# Mutating an antibody Fv against Cas2

The target is the archaeal CRISPR-associated endoribonuclease Cas2: MRLAITYDVSDDGNRRQVYQTLQRYGAWRQFSVFEVDITKAERVELENELEAKIEPNDGDRVRIYRLCKACQDKTTNLGMEPPDEQSNVL

The starting Fv, numbered sequentially along each chain, is: VH: EVQLVQSGAEVKKPGASVKVSCKASGYTFTDYTMHWVRQAPGQGLEWIGGIVPRIGRRIYRRKFQGRVTMTADTSTSTVYMELSSLRSEDTAVYYCAREDYHNLLYWGQGTLVTVSS VL: DVQVTQSPSSLSASVGDRVTITCRSSQSLQNKYGDNFLSWYLHKPGKAPQLLIYEASNRDSGVPDRFSGSGSGTDFTLTISSLQPEDFATYYCMQGIEPPLTFGQGTKVEIK

Co-folded model of the target and the binder:
Amino acid sequence: MRLAITYDVSDDGNRRQVYQTLQRYGAWRQFSVFEVDITKAERVELENELEAKIEPNDGDRVRIYRLCKACQDKTTNLGMEPPDEQSNVL
Amino acid sequence: EVQLVQSGAEVKKPGASVKVSCKASGYTFTDYTMHWVRQAPGQGLEWIGGIVPRIGRRIYRRKFQGRVTMTADTSTSTVYMELSSLRSEDTAVYYCAREDYHNLLYWGQGTLVTVSS
Amino acid sequence: DVQVTQSPSSLSASVGDRVTITCRSSQSLQNKYGDNFLSWYLHKPGKAPQLLIYEASNRDSGVPDRFSGSGSGTDFTLTISSLQPEDFATYYCMQGIEPPLTFGQGTKVEIK
């Protein structure tokens, strides 16, 4: 499944850990935005890892948007070309 | 101790391909993106692309799209960069470098690739 | 793509001199938290590049105090307060705010 993941984490250390966690699953697209293409089991693992690294009482947020296949084809990219399934062109 | 050990120097003819390896040790291989950077003689550093070893996700600079392929073998903790349709301007030292939060912290020793007739 | 431009392209200096190298980005490298995604590297012939400064001003582990980084947004500076014999090398800045990662053209520091 394809996910777009955004985060807003105030603590520098926690923010680096969130970035490192997301980097194991997908490519950084732009500031605080990752896109990942993972299995349901990997999503459960990813969510657990992210939850352990944020502090909701500090206002930390992670939002996960599932992109259906048809919805992915409707994504508009301004400035950059759409990525390939196996590689991104930058 | 983090180490990145690259394969040896290569001499190739124009039109051939080269595959450079980078074996990682001293850290969890699947936790970090591996990047490739080159330096042609008399030139600066040039980023080629990167690979997420856990899932094989690649990002390539546009100028290399269609000629570069990056792969990772998690069983040997090794990344590979293959560059095809070689030209004389591809003569360079090629480095693997491990990312650490937007920085290239650990570097391989470099692999000289020479493309000559 | 984010462009970074170094100045000067080369300089000659003596041991003990203060050396200043500048890097300018075509876009801000600062995120909303105030972090600046600019790093500085040292590169000697026949050796791998070495990270010196990350996030504009933080020295990497084991980097001597004579190296300091400053600046924010689009304008950044690497300073070597007292040049040592081992500091004669080429220095590169790199932006890490977004792919593709881009380097400055380099500054060669040569012995006078």

All structures and changes in binding described here are predicted, not measured.

## Heavy-chain Y32T and light-chain E55H

In which direction do heavy-chain Y32T and light-chain E55H push predicted binding? Downward, so the starting design remains the incumbent. Beforehand, heavy-chain Tyr32 rests against target Gln20, and light-chain Glu55 forms a salt bridge with target Arg16. The variant cannot be placed reliably, so its contacts are unknown. Losing either the ring or the charge could be responsible.

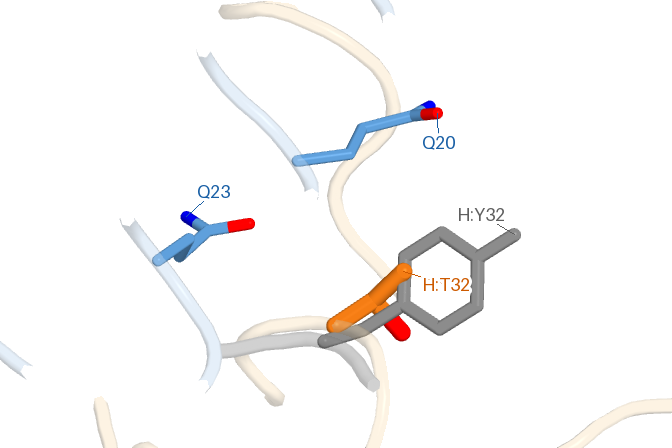
Heavy-chain Y32T, with the old side chain in gray, the new one in orange, and target Gln20 and Gln23 in blue. Only one of the repeated predictions is pictured each time, with dashes for its possible hydrogen bonds; only those that persist from model to model count as bonds in the text.

## Heavy-chain R57Q

Is heavy-chain R57Q a gain, a loss or a wash? A predicted gain, and it joins the incumbent. Arg57 touches target Ala27 but holds its positive charge near target Arg2 and Arg29. Glutamine lies against target Gly26 and hydrogen-bonds to the backbone of target Ala27 and Glu35. A neutral amide probably helps by trading repulsion for hydrogen bonds.

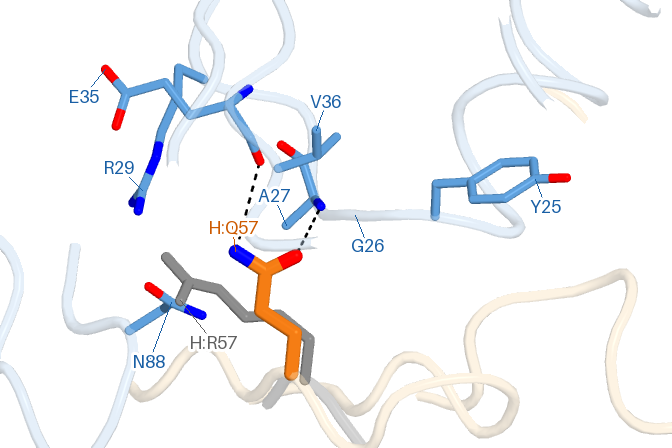
Heavy-chain R57Q with target Gly26, Ala27, Arg29 and Glu35.

## Heavy-chain Y32W

Is heavy-chain Y32W neutral as far as modelled binding goes? Yes, and the incumbent keeps tyrosine. Both rings lean on target Gln20, and the larger one finds no additional partner.

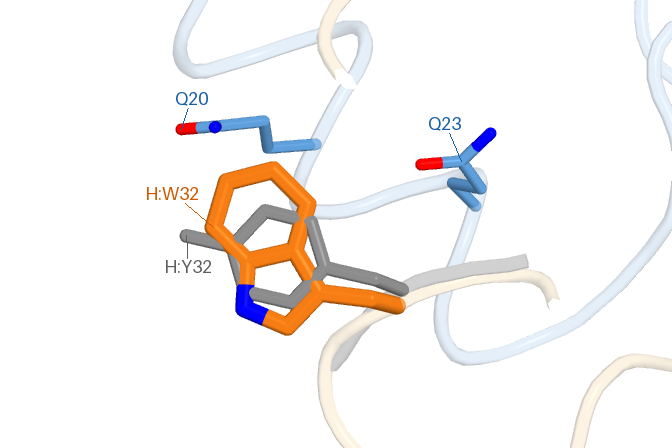
Heavy-chain Y32W with target Gln20 and Gln23.

## Light-chain E98D

Is light-chain E98D predicted to improve on the incumbent? No, the two are roughly equal, and glutamate stays. Glu98 only grazes target Trp28, whereas aspartate meets target Gln30 and Met80 and hydrogen-bonds to the backbone of target Phe31. More contacts need not mean a better design.

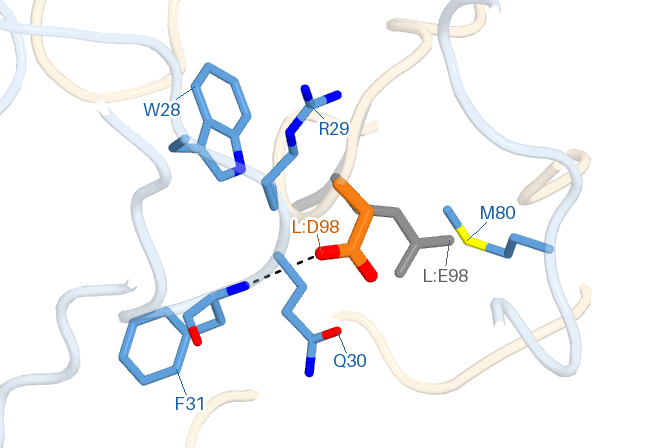
Light-chain E98D with target Trp28, Gln30, Phe31 and Met80.

## Light-chain G96D

Which way does light-chain G96D move computed binding? Downward, so glycine stays. Aspartate turns a glancing contact with target Trp28 into a fuller one, but heavy-chain Asp31 and Tyr32 lose contacts with target Gln20. Pressing a charge against an aromatic ring may cost more in lost hydration than it returns.

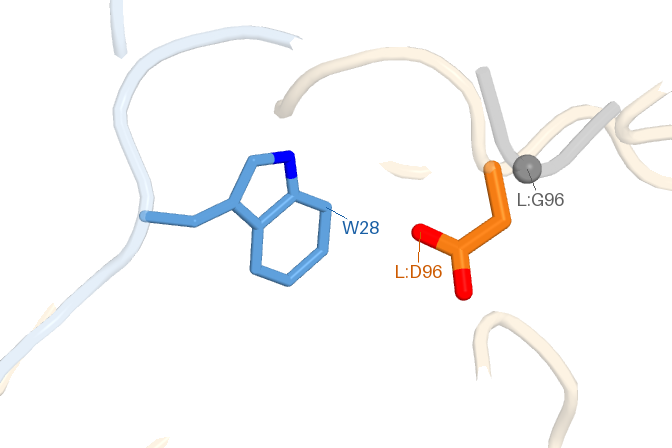
Light-chain G96D with target Trp28.

## Heavy-chain H102W

A quick check on heavy-chain H102W: gain, loss or wash? A predicted loss, and histidine stays. His102 sits against target Tyr19, Trp28 and Phe31. Tryptophan keeps the first two and adds a hydrogen bond to that tyrosine, but gives up the phenylalanine. Heavy-chain Asp31, Val52 and Gln57 each lose a contact too, suggesting that the larger ring shifts the fit.

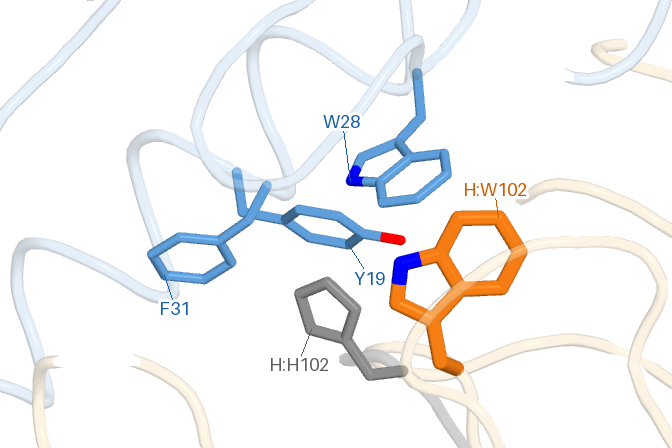
Heavy-chain H102W with target Tyr19, Trp28 and Phe31.

## Light-chain P99T

Is light-chain P99T a neutral change? No, it is predicted to be beneficial and is carried forward. Threonine keeps proline's contact with target Trp28, loses the one with target Leu90, and hydrogen-bonds to the backbone of target Arg29 through both backbone and side chain. Nearby, light-chain Ile97 gains a backbone bond with target Phe31. Proline has no amide hydrogen to donate, so replacing it plausibly lets the two backbones pair.

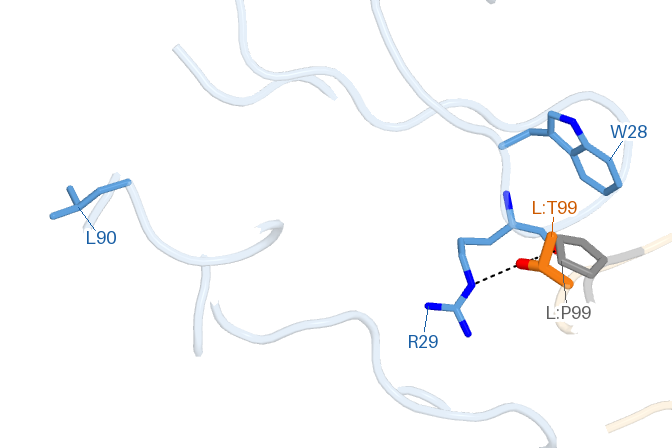
Light-chain P99T with target Trp28, Arg29 and Leu90.

## Heavy-chain T33R

Should we expect heavy-chain T33R to improve on the incumbent? No, the prediction is a large step backward, and threonine stays. Arginine preserves threonine's contacts with target Gln23 and adds hydrogen bonds to target Tyr19 and Gly26. However, heavy-chain Glu99 loses its bonds to target Gln23 and Trp28. The long, charged side chain seems to disrupt an existing polar network.

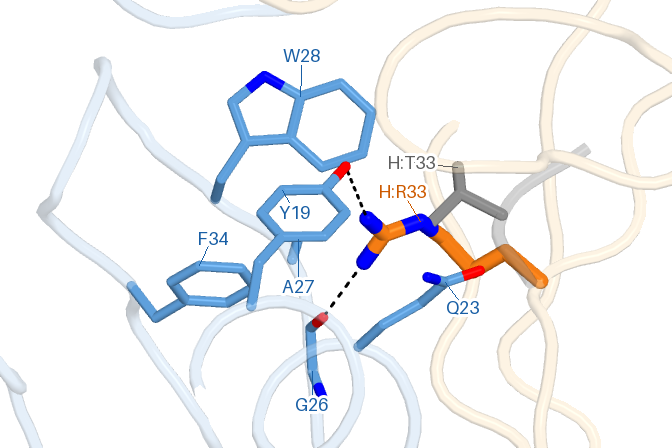
Heavy-chain T33R with target Tyr19, Gln23, Gly26 and Trp28.

## Heavy-chain V52I and H102Y

In which direction do heavy-chain V52I and H102Y push predicted binding? Sharply downward, and neither is kept. Position 52 still touches target Gly26 and Ala27, and position 102 still touches target Tyr19, Trp28 and Phe31. Gone are the backbone hydrogen bond from position 102 to target Tyr19 and the packing of heavy-chain Glu99 against target Trp28. Crowding is plausible, but neither mutation can be blamed alone.

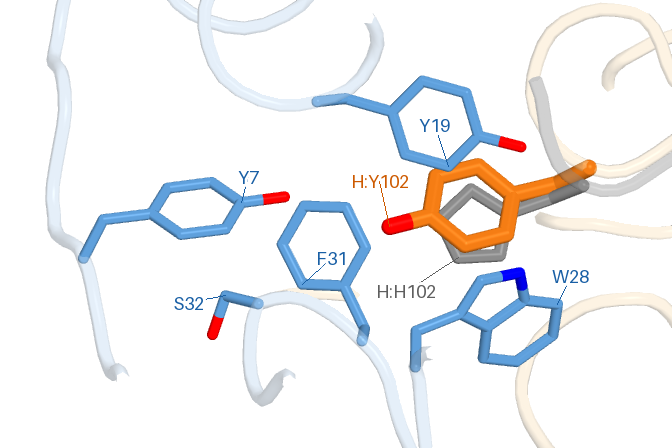
Heavy-chain H102Y with target Tyr19, Trp28 and Phe31.

## Light-chain Y33S and P100L

Do light-chain Y33S and P100L add up to a gain, a loss or a wash? A large predicted loss, so both are dropped. Tyr33 hydrogen-bonds to target Asp8 and the backbone of target Val9 while lying against target Val9, Arg15 and Phe31. Serine scarcely reaches that arginine. Leu100 finds target Pro83, where proline has no consistent partner. Removing the tyrosine is the likelier cause, though this step does not isolate it.

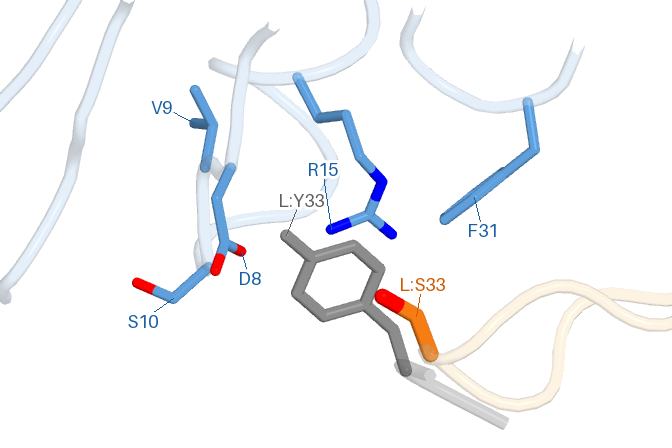
Light-chain Y33S with target Asp8, Val9, Arg15 and Phe31.

## Light-chain T99Y

Is light-chain T99Y neutral for computed binding? No, it is strongly detrimental, and threonine stays. Tyrosine hydrogen-bonds to target Trp28 and reaches target Pro83, but both of threonine's bonds to target Arg29 disappear. Heavy-chain Glu99 also loses hold of target Trp28. The ring is probably too bulky to let the backbones pair.

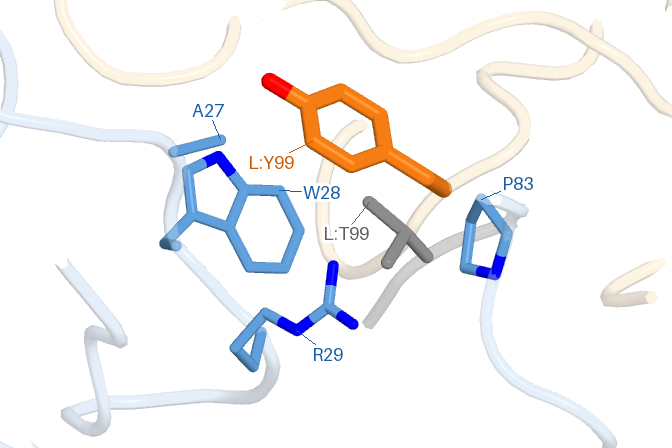
Light-chain T99Y with target Trp28, Arg29 and Pro83.

## Light-chain Y33D

Is light-chain Y33D predicted to be an improvement? No, it is a step backward, and tyrosine stays. Aspartate forms a salt bridge with target Arg15 but gives up the contacts with target Asp8, Val9 and Phe31. One charge pair apparently cannot replace a side chain that offers both a broad ring and a hydroxyl.

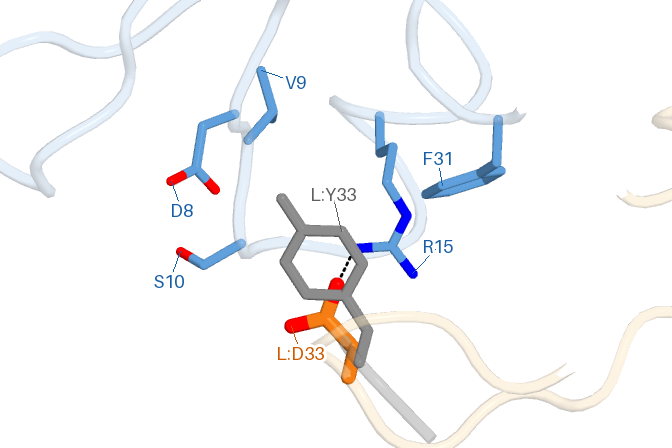
Light-chain Y33D with target Asp8, Val9, Arg15 and Phe31.

## Heavy-chain E99L

Where does heavy-chain E99L take modelled binding? Downward, leaving the incumbent unchanged. Glu99 hydrogen-bonds to target Tyr19, Gln23 and Trp28, while leucine contacts only the glutamine, through packing and a backbone bond. All three target side chains can donate hydrogen bonds, which likely explains why a carboxylate suits them better than a hydrocarbon.

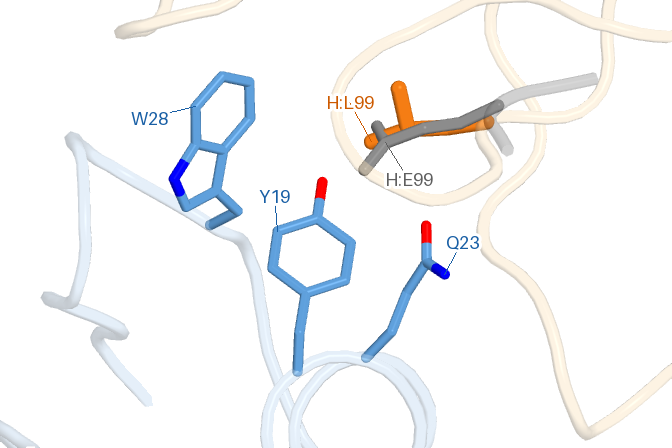
Heavy-chain E99L with target Tyr19, Gln23 and Trp28.

## Light-chain N31S and D35E

What about light-chain N31S with D35E: gain, loss or wash? A predicted gain, and both enter the incumbent. Ser31 touches target Phe31, as asparagine does. Light-chain Glu35, like aspartate, forms a salt bridge with target Arg15 while sitting near the negative charge of target Asp12. Elsewhere, heavy-chain Gln57 and Arg58 gain hydrogen bonds to target Asn88, and some packing is lost. The local contacts do not explain the gain, and the credit belongs to the pair.

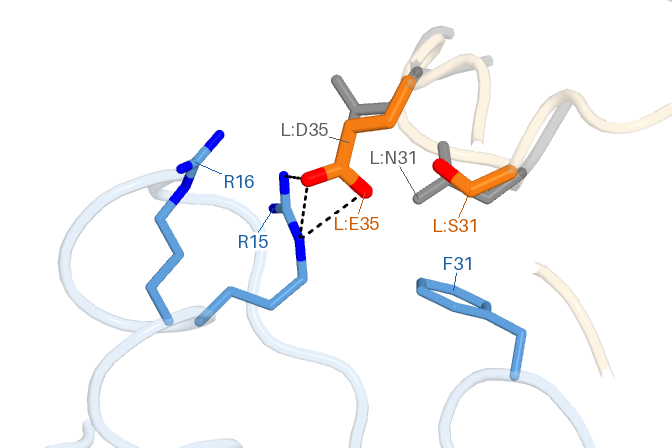
Light-chain D35E and N31S with target Arg15, Arg16 and Phe31.

## Heavy-chain T33I

Is heavy-chain T33I neutral? No, it is predicted to be detrimental, so threonine remains. Both residues make the same contacts with target Gln23, but with isoleucine, heavy-chain Gln57 and Arg58 lose hydrogen bonds to target Asn88. The cost may be indirect, with the larger side chain nudging the neighboring loop.

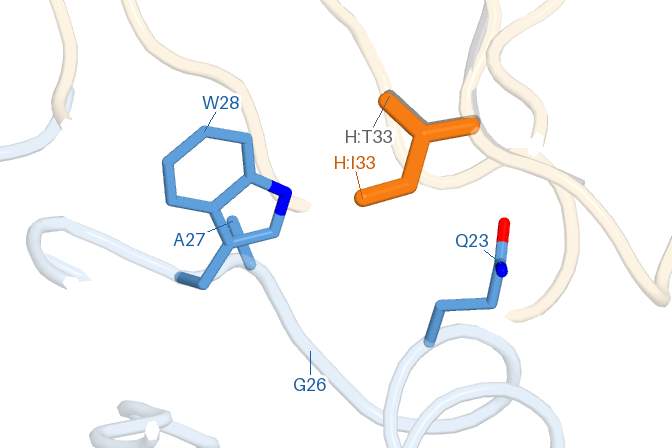
Heavy-chain T33I with target Gln23, Gly26, Ala27 and Trp28.

## Heavy-chain E99N

Does heavy-chain E99N improve on the incumbent in the prediction? No, it falls behind, and glutamate stays. Asparagine keeps the hydrogen bonds to target Tyr19 and Gln23 but loses both bonding and packing with target Trp28. Polarity alone seems insufficient, and glutamate's reach, its charge or both may matter.

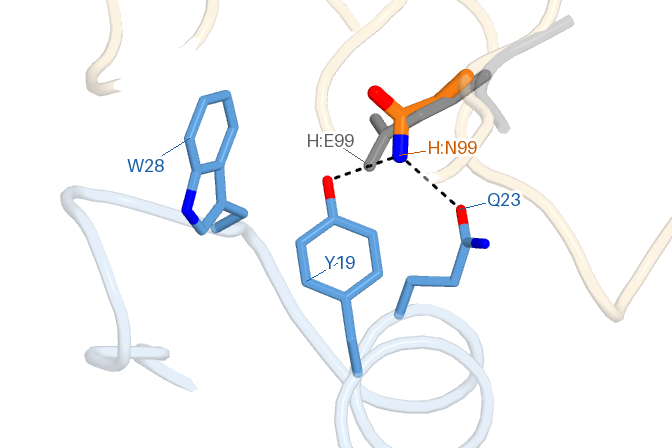
Heavy-chain E99N with target Tyr19, Gln23 and Trp28.

## Light-chain S31V

In which direction does light-chain S31V push expected binding? Downward, so serine stays. Either residue touches target Phe31, leaving no clear local explanation. Farther away, heavy-chain Gln57 loses its contacts with target Asn88 and Val89, which may reflect a change in the overall fit.

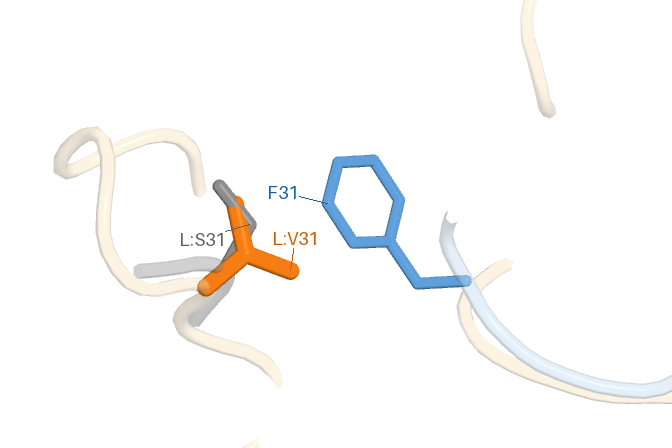
Light-chain S31V with target Phe31.

## Light-chain T99V

Does light-chain T99V come out as a gain, a loss or a wash? A predicted loss, and threonine stays. Valine retains the packing against target Trp28 and the backbone bond with target Arg29, while heavy-chain Arg58 loses its backbone pairing with target Asn88. The two side chains are similar in shape, which points to threonine's hydroxyl. That group shows no bond to the target in this incumbent, however, so the reason is uncertain.

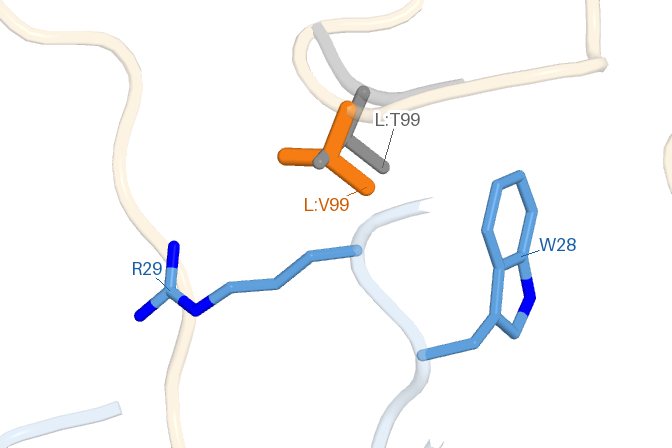
Light-chain T99V with target Trp28 and Arg29.

## What Cas2 wants from a binder

The best design carries heavy-chain R57Q and light-chain N31S, D35E and P99T, and it is predicted to bind far better than the start, with a confidently modelled interface.

Its sequence is: VH: EVQLVQSGAEVKKPGASVKVSCKASGYTFTDYTMHWVRQAPGQGLEWIGGIVPRIGQRIYRRKFQGRVTMTADTSTSTVYMELSSLRSEDTAVYYCAREDYHNLLYWGQGTLVTVSS VL: DVQVTQSPSSLSASVGDRVTITCRSSQSLQSKYGENFLSWYLHKPGKAPQLLIYEASNRDSGVPDRFSGSGSGTDFTLTISSLQPEDFATYYCMQGIETPLTFGQGTKVEIK

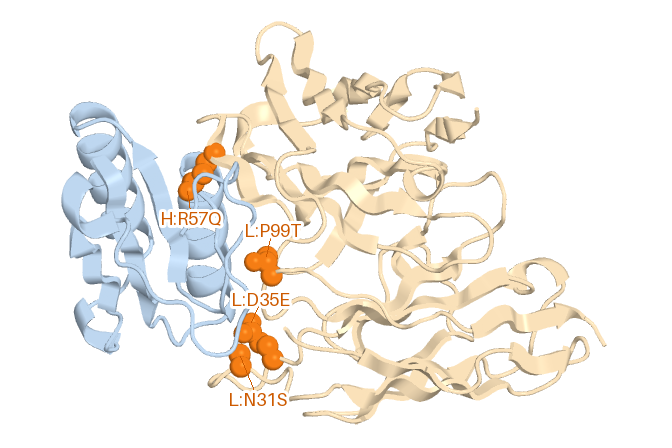
The whole final complex, with the target in pale blue, the binder in pale orange and the side chains that differ from the start as orange spheres.

Around target Tyr19, Gln23 and Trp28, the predictions favor a long hydrogen-bond acceptor, heavy-chain Glu99, accompanied by heavy-chain Thr33 and His102 in preference to larger residues. Near target Arg2 and Arg29, they favor neutral, polar glutamine over arginine at heavy-chain position 57. Heavy-chain position 32 accepts either tyrosine or tryptophan against target Gln20.

On the light chain, they favor Tyr33, whose ring and hydroxyl engage target Asp8, Val9, Arg15 and Phe31, and small, polar Thr99, whose backbone pairs with target Arg29. Light-chain Ser31 and Glu35 are favored together. In the modelled complex, acidic light-chain Glu35 and Glu55 meet target Arg15 and Arg16, respectively.

The predictions argue against adding bulk at heavy-chain positions 33 and 102 or light-chain position 99, putting aspartate in place of light-chain Gly96, and removing the light-chain Tyr33 ring or the heavy-chain Glu99 carboxylate. On this target, a new contact has to be weighed against the hydrogen bonds it displaces.